The target is a DUF4157 domain-containing protein from Rhodobacterales.

Target sequence: MRLALVLLALTSVAACTRPLTPAEMALVAPLHGPTLDTAAARITRAPGVGLFPITFDARPRTTCRERIVPPMTGRITAPTAGIVLFNRLFVSTPAHLPDYAAPFGPDQRLDLPAAMFLVHELTHVWQWQNRDLTGYHPARAFGEQVAMDDPYLFDANTSAPFLSHGYEVQASLVEEYLCCASLDPNGARTDRLKQLLREVMPVAEPEAFARPVWVPHEDDLPNICN

Starting nanobody sequence: EVQLVESGGGVVQPGGSLRLSCAASAFTRGLGNSYWYRQAAGIERELIASIRNDGTIDYVKSVKGRFTISRDNSENTMYLQMNSLRAEDTGLYYCAKGPVFFYGGLLVKWDEPDYWGQGTLVTVSS

The predicted pose of the binder on its target:
């Protein structure tokens, strides 16, 4: 039984595994640049991911991440969409897309929340690949998750050094720059995030992110990153 | 933008059957909560059947046992099989979806529908 379960798990992983698409590699290139080996990254559909949701208090609507989705209130319970282990992103079946960065629809818009998810998770791959710099280890990342009520809560206006933040905040800062560069390229927060991220990765100027995007909530977009 | 397109409506005699389809036009995974609503003349739109992302299915009393909701995720399509149709089932039938959004490292579900189809007319007459 144990050998059969191991063999079934191995065959399931192999059958459900893919490299990054060209669009996905192009999405992250102006962020992590050569500091991320995208050829090593793999995305695996893993049905067990997301069986144990996390709960957190609704977050202040001070970030681009918060303002592009409809307002939340009270305590929120949501399933984890993905878990990164080394170079591999394991995604739940509902969260698995064949391409997180391909434009869609007649307007050929980038799905900005899906792109931000991929950038967030690939920053964990980046943390692993750059562990001499980041100190990243799966045990430390897990310890952060269990020690904090909300490891994803961050101050979008932080001036603290990038590496002084927890691993989830580091990933959140990278996705916040993608969001801000896409929606508010001239915003003051956009410029601060650019300078902060340039401590550790060669993020491009906001002009590199000029493209049509889709967001679920459009009512709060003006000055979203001032 | 996500668009939902209903099809399969028509005119049918009492006791007859129809199968409605709802296809999503966007990249969505076909997942999230899915709903069928109907609207009779002079009445507010009512929820009649739902299938949640986890597979939980609910029906209102008036259709339970006669209607069956199902989905085919490979075709990004949802169905409503309607059997033993009655005159009171006449109306405009809408599909609706509460999508799942990425939010940091999470999937956040929208329980209330945010995307609607244009509707397909079902007429049950003798």

All structures and binding outcomes here are computed predictions; none comes from an experiment.

## Trial 1: Y103H

What does Y103H do in the binder's CDR3? Predicted binding holds level, so the starting design remains the reference, the best design so far. Tyrosine lies against target F56, R65, E66, V69 and M72 and hydrogen-bonds to R59 and E66. The smaller histidine gives up F56, R59 and V69, suggesting that those contacts are dispensable here.

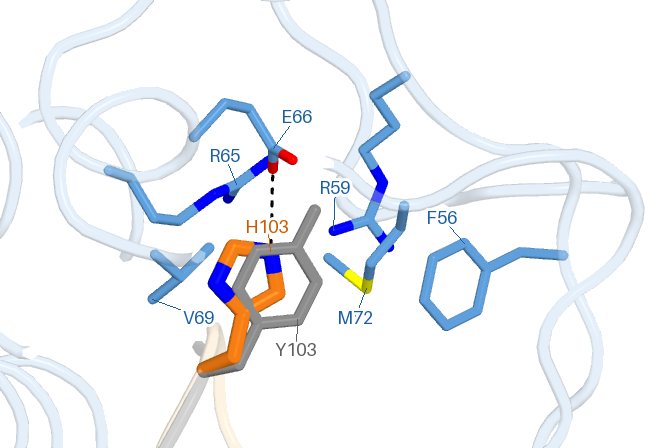
Y103H, with the old side chain gray, the new one orange, and target residues including R59 and E66 blue. Each close-up shows one of several predicted models, with close polar atoms joined by dashes; the text goes by what most predictions agree on, which may be fewer bonds.

## Trial 2: F102Y

Does adding a hydroxyl next door, with F102Y, matter? The calculation has no preference, and phenylalanine stays. Either ring sits among target A95, L97, Y100, P113, A114 and F117, a largely hydrophobic pocket. Tyrosine trades contact with A81 for a hydrogen bond to the A95 backbone.

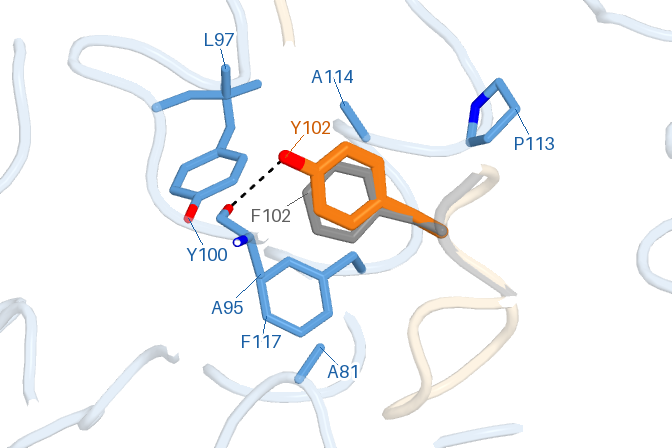
F102Y among target A95, L97, Y100 and F117.

## Trial 3: L31I, F101Y, V108Y

What if L31I in CDR1 joins F101Y and V108Y in CDR3? The trio ties with the reference and is set aside. Binder I31 only grazes the target. Y101 adds target P70 and W214 to the existing P216 contact, while Y108 reaches target I76 as well as M72. More contact need not improve a prediction.

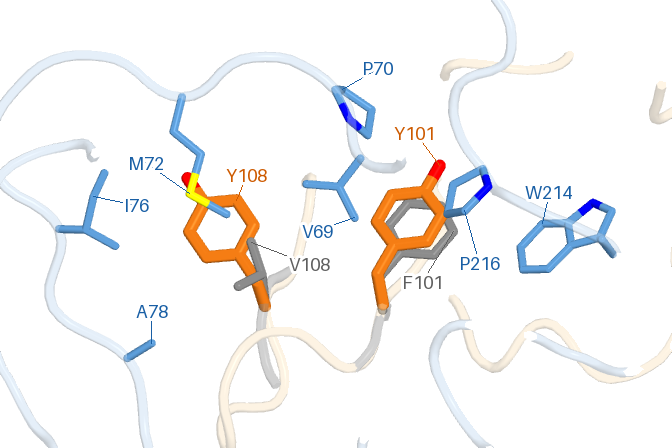
F101Y and V108Y with target P70, M72, I76, W214 and P216.

## Trial 4: Y103I

How does an aliphatic side chain, Y103I, fare? It performs about equally in silico, so tyrosine remains. Isoleucine still touches target R65, V69 and M72 but forms neither hydrogen bond, which suggests that these bonds contribute little overall.

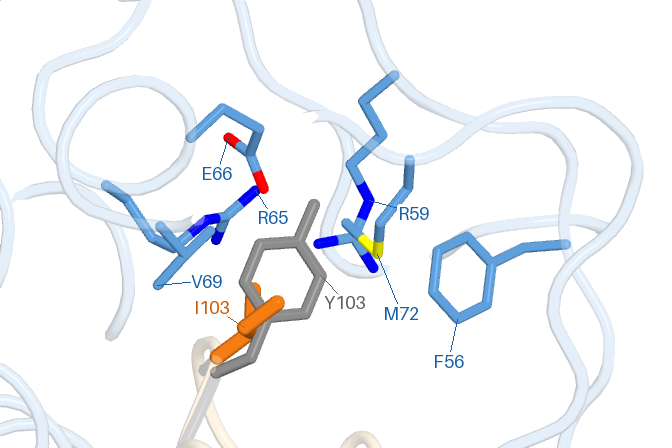
Y103I beside target R65, E66, V69 and M72.

## Trial 5: G30K

What follows from G30K in CDR1? It is predicted to boost binding and enters the reference. Glycine has no stable contact, and lysine merely brushes target P98. Nearby, however, binder R29 gains target F104 and W214, and binder L31 gains target L97. Replacing a flexible glycine may help by settling the loop.

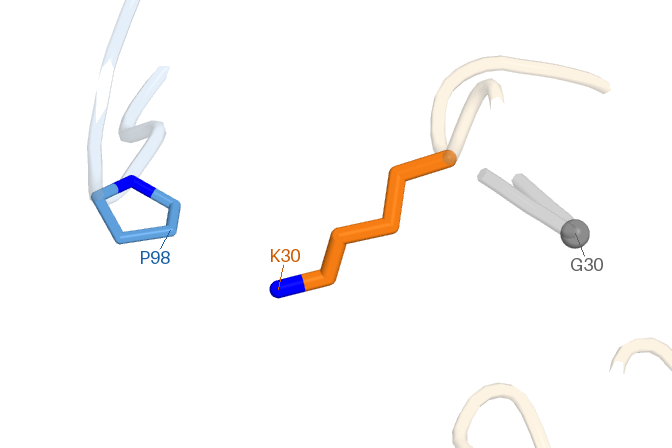
G30K near target P98, with the old binder laid onto the new pose.

## Trial 6: F101L

Does it matter if F101L swaps one hydrophobic residue for another? The mutation underperforms in silico and is dropped. In the current reference, phenylalanine spans target V69, P70, W214 and P216; leucine keeps only the last two. The recent CDR1 gains also vanish. The ring plausibly bridges two target loops that leucine cannot span.

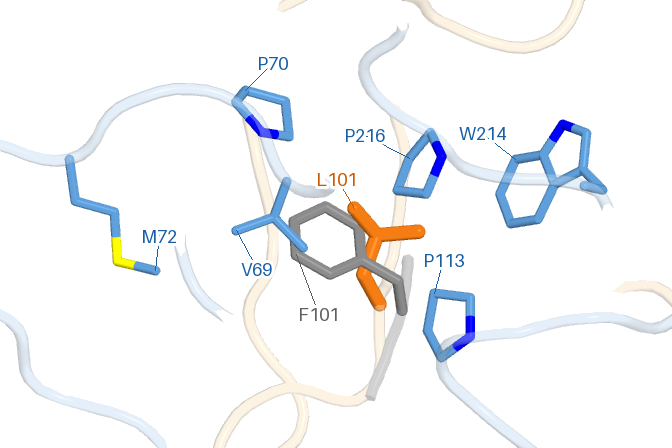
F101L with target V69, P70, W214 and P216.

## Trial 7: R29A

What happens when R29A trims a CDR1 side chain? The calculation disfavors it, and arginine stays. Arginine rests against target F104 and W214 and forms a salt bridge with D111, whereas alanine holds no lasting contact. Lost reach, lost charge or both could be responsible.

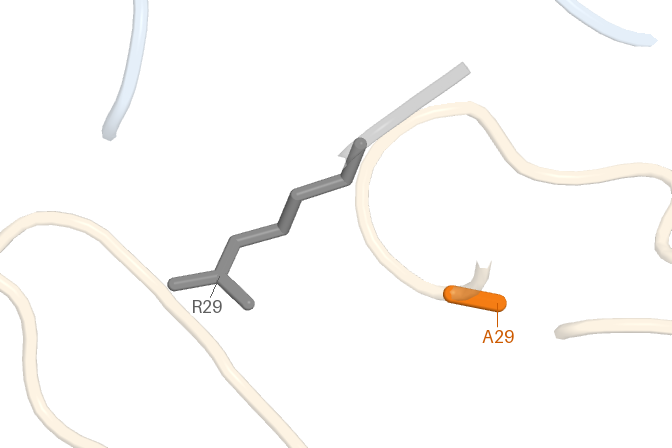
R29A, with the old binder laid onto the new pose and no target residue near enough to draw.

## Trial 8: D114K

And a charge reversal in CDR3, D114K? This variant outperforms the reference in silico and replaces it. Aspartate has no steady partner, while lysine forms a salt bridge with target E218. Binder P99 also comes to rest on target P216. Complementing the charge of this acidic loop is the likely benefit.

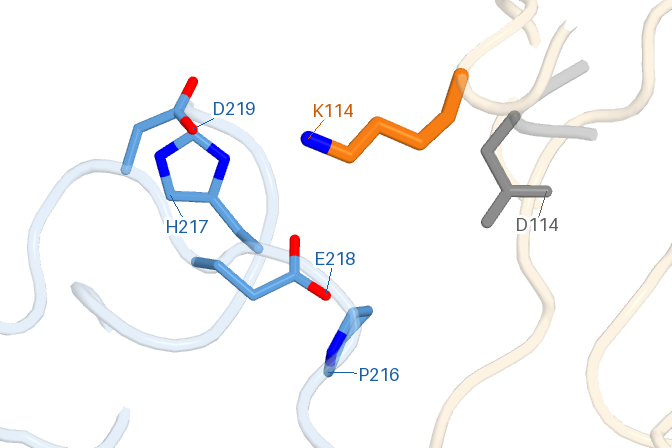
D114K beside target P216, H217, E218 and D219.

## Trial 9: G32Q, Y103Q, W110L

What comes of combining G32Q in CDR1 with Y103Q and W110L in CDR3? Predicted binding is essentially unchanged, and none is kept. Binder position 32 engages nothing either way. Q103 retains target V69 and the E66 hydrogen bond, while L110 keeps target P70 but loses M72. Gains elsewhere, including a hydrogen bond from binder N53 to the target P94 backbone, may offset the lost packing.

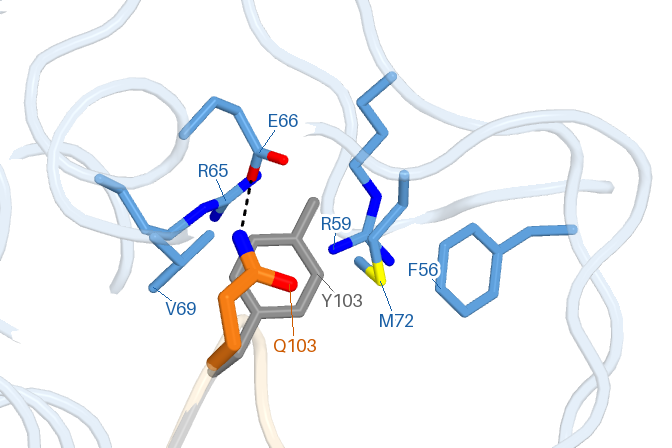
Y103Q with target R59, E66 and V69.

## Trial 10: R29F, F101T, L107V

How do R29F, F101T and L107V act together? They are predicted to diminish binding sharply and are discarded. Binder F29 loses arginine's contacts with target L97 and D111, and T101 lets go of target P70 and M72. V107, in CDR3, preserves the backbone hydrogen bond to target P79. Earlier trials cast suspicion on the first two mutations, but their shares cannot be separated.

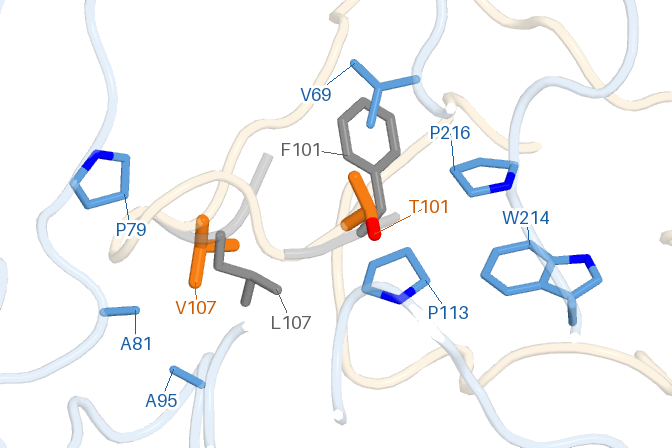
F101T and L107V with target V69, P79, A95 and P216.

## Trial 11: W110I

What does W110I do on its own? It is disfavored by the calculation, so the reference stands. Tryptophan covers target P70 and M72, while isoleucine holds neither, and binder F101 and V108 lose target M72 too. The broad indole may support packing all along this loop.

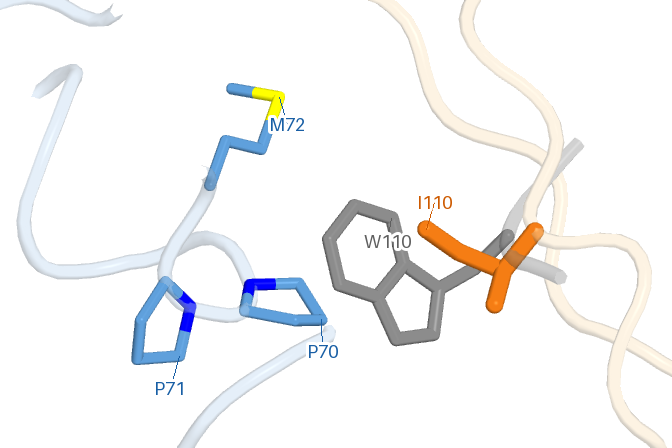
W110I beside target P70, P71 and M72.

## Trial 12: R29M

What about a long, uncharged side chain, R29M? It underperforms by a wide margin in silico and is not retained. The contact with target L97 and the salt bridge to D111 disappear, and the binder shifts on the target. Length alone seems insufficient, which points toward a role for positive charge.

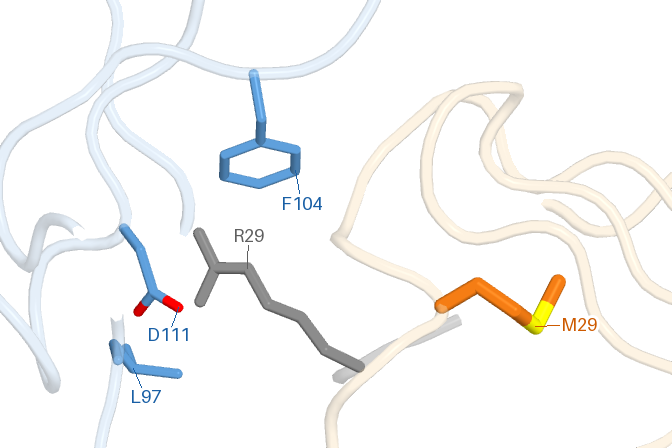
R29M with target L97, F104 and D111.

## Trial 13: F27Y

Does F27Y in CDR1 move the prediction? Not appreciably, and phenylalanine stays. Tyrosine keeps target F104 and G105 and adds P106. Binder R29 meanwhile loses its salt bridge to target D111, so that particular pairing may not be what makes arginine valuable.

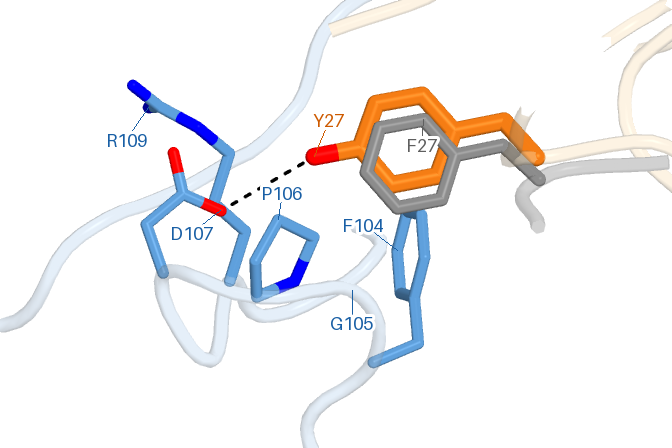
F27Y alongside target F104, G105 and P106.

## Trial 14: F27Y, R29K, L106K

What if F27Y comes with R29K and L106K? The computed result is a draw, leaving the reference in place. Binder Y27 now hydrogen-bonds to target D107 and R109. In CDR3, K106 keeps leucine's contacts with target I54 and A78, presumably through its methylene groups, but loses F56. Binder K29 has no stable partner, so either its charge suffices or the other mutations compensate.

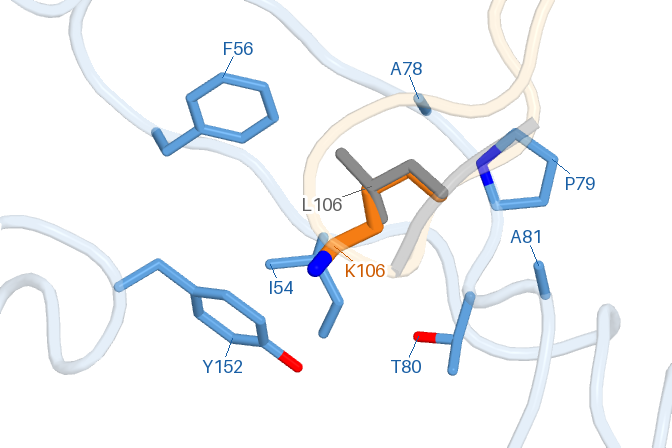
L106K against target I54, F56 and A78.

## Trial 15: F101W

How is a larger ring, F101W, received? The calculation strongly disfavors it, and phenylalanine remains. Tryptophan keeps target V69, P70 and P216 but loses M72, while binder F27 and P99 part from target F104 and P216, respectively. These modest changes hardly explain so large a penalty, though the extra bulk may disturb the fit.

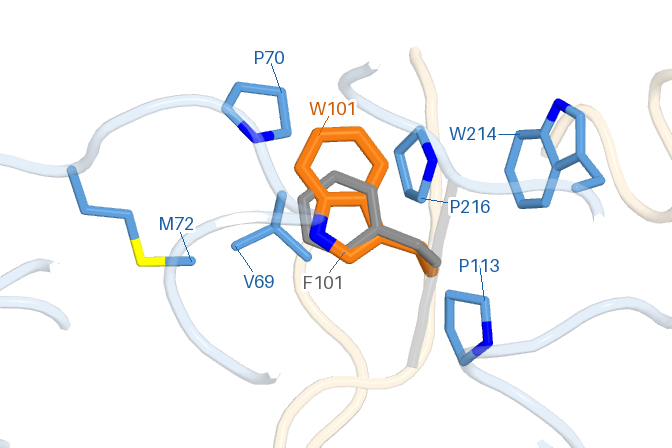
F101W among target V69, P70, M72 and P216.

## Trial 16: S34M, V108I, K109S

Where do S34M in CDR1 and V108I and K109S in CDR3 lead? Together they are predicted to boost binding, and all three join the reference. Binder positions 34 and 109 lack steady contacts before and after. V108 rests on target M72, whereas I108 only skims M72, I76 and A78. Binder R29 and K114 gain hydrogen bonds to the target backbone at D99 and P216, respectively. The effect may be indirect, and no single mutation can take the credit.

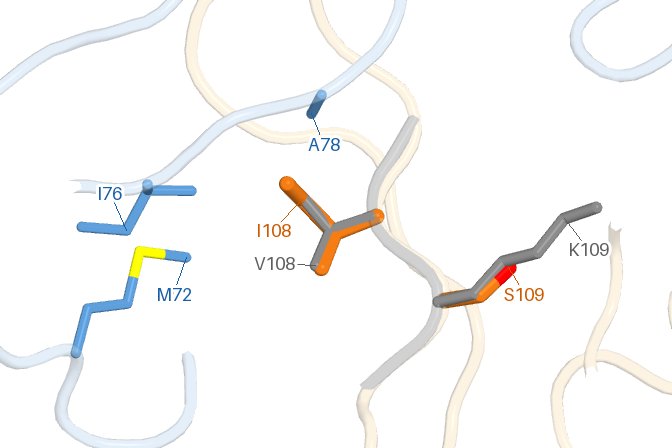
V108I and K109S with target M72, I76 and A78.

## Trial 17: W110M

What does a flexible side chain offer in W110M? The mutation is predicted to diminish binding, so tryptophan stays. Of target P70, P71 and M72, methionine retains only P70, and binder F101 also loses target M72. A flat ring probably suits this proline-rich surface better.

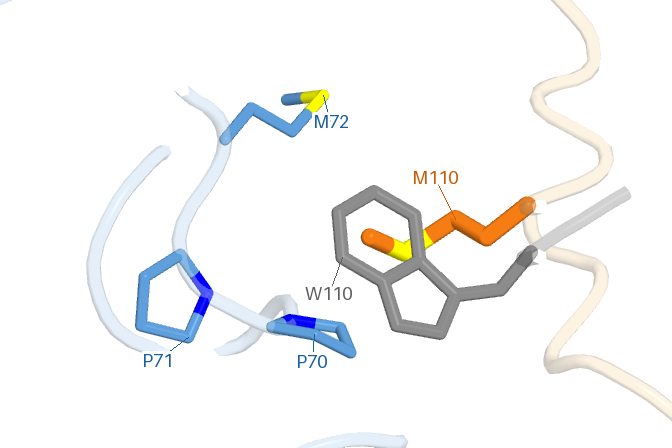
W110M next to target P70, P71 and M72.

## What the target wants

The best design is that of trial 16, which carries G30K, S34M, V108I, K109S and D114K. It far outperforms the start in silico, and its interface is predicted with confidence.

Final sequence: EVQLVESGGGVVQPGGSLRLSCAASAFTRKLGNMYWYRQAAGIERELIASIRNDGTIDYVKSVKGRFTISRDNSENTMYLQMNSLRAEDTGLYYCAKGPVFFYGGLLISWDEPKYWGQGTLVTVSS

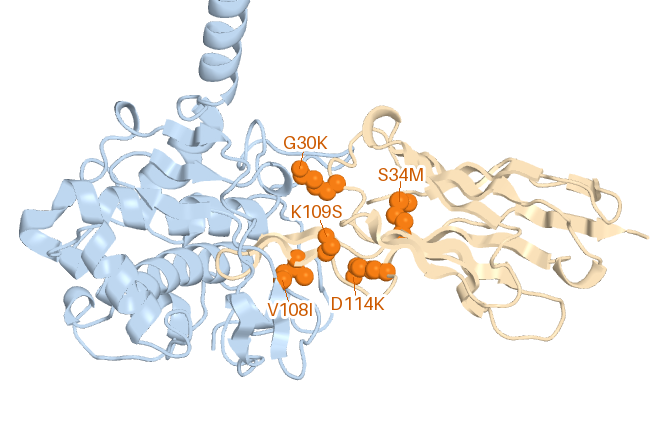
The final complex, with the target pale blue, the binder pale orange and side chains that differ from the start as orange spheres.

The predictions favor a hydrophobic, aromatic CDR3. Binder F101 bridges target V69, P70 and M72 to P216, and its size appears important: leucine and especially tryptophan are disfavored, while tyrosine is tolerated in combination. Binder W110 covers target P70 to M72 and is preferred over isoleucine or methionine, although leucine passes alongside other mutations. Phenylalanine or tyrosine at binder position 102 fills the pocket around target Y100 and F117, and position 103 accepts varied side chains despite its many contacts. Binder G105 pairs with the backbone of target A81, while binder L106 and L107 add nonpolar packing.

Around this core, the calculation favors positive charge: lysine at binder position 114, facing target E218, and arginine at 29, where lysine may also serve but alanine and especially methionine are best avoided. It also favors binder K30, which hydrogen-bonds to the target P94 backbone in the final model. Binder M34, I108 and S109 are supported only as a set.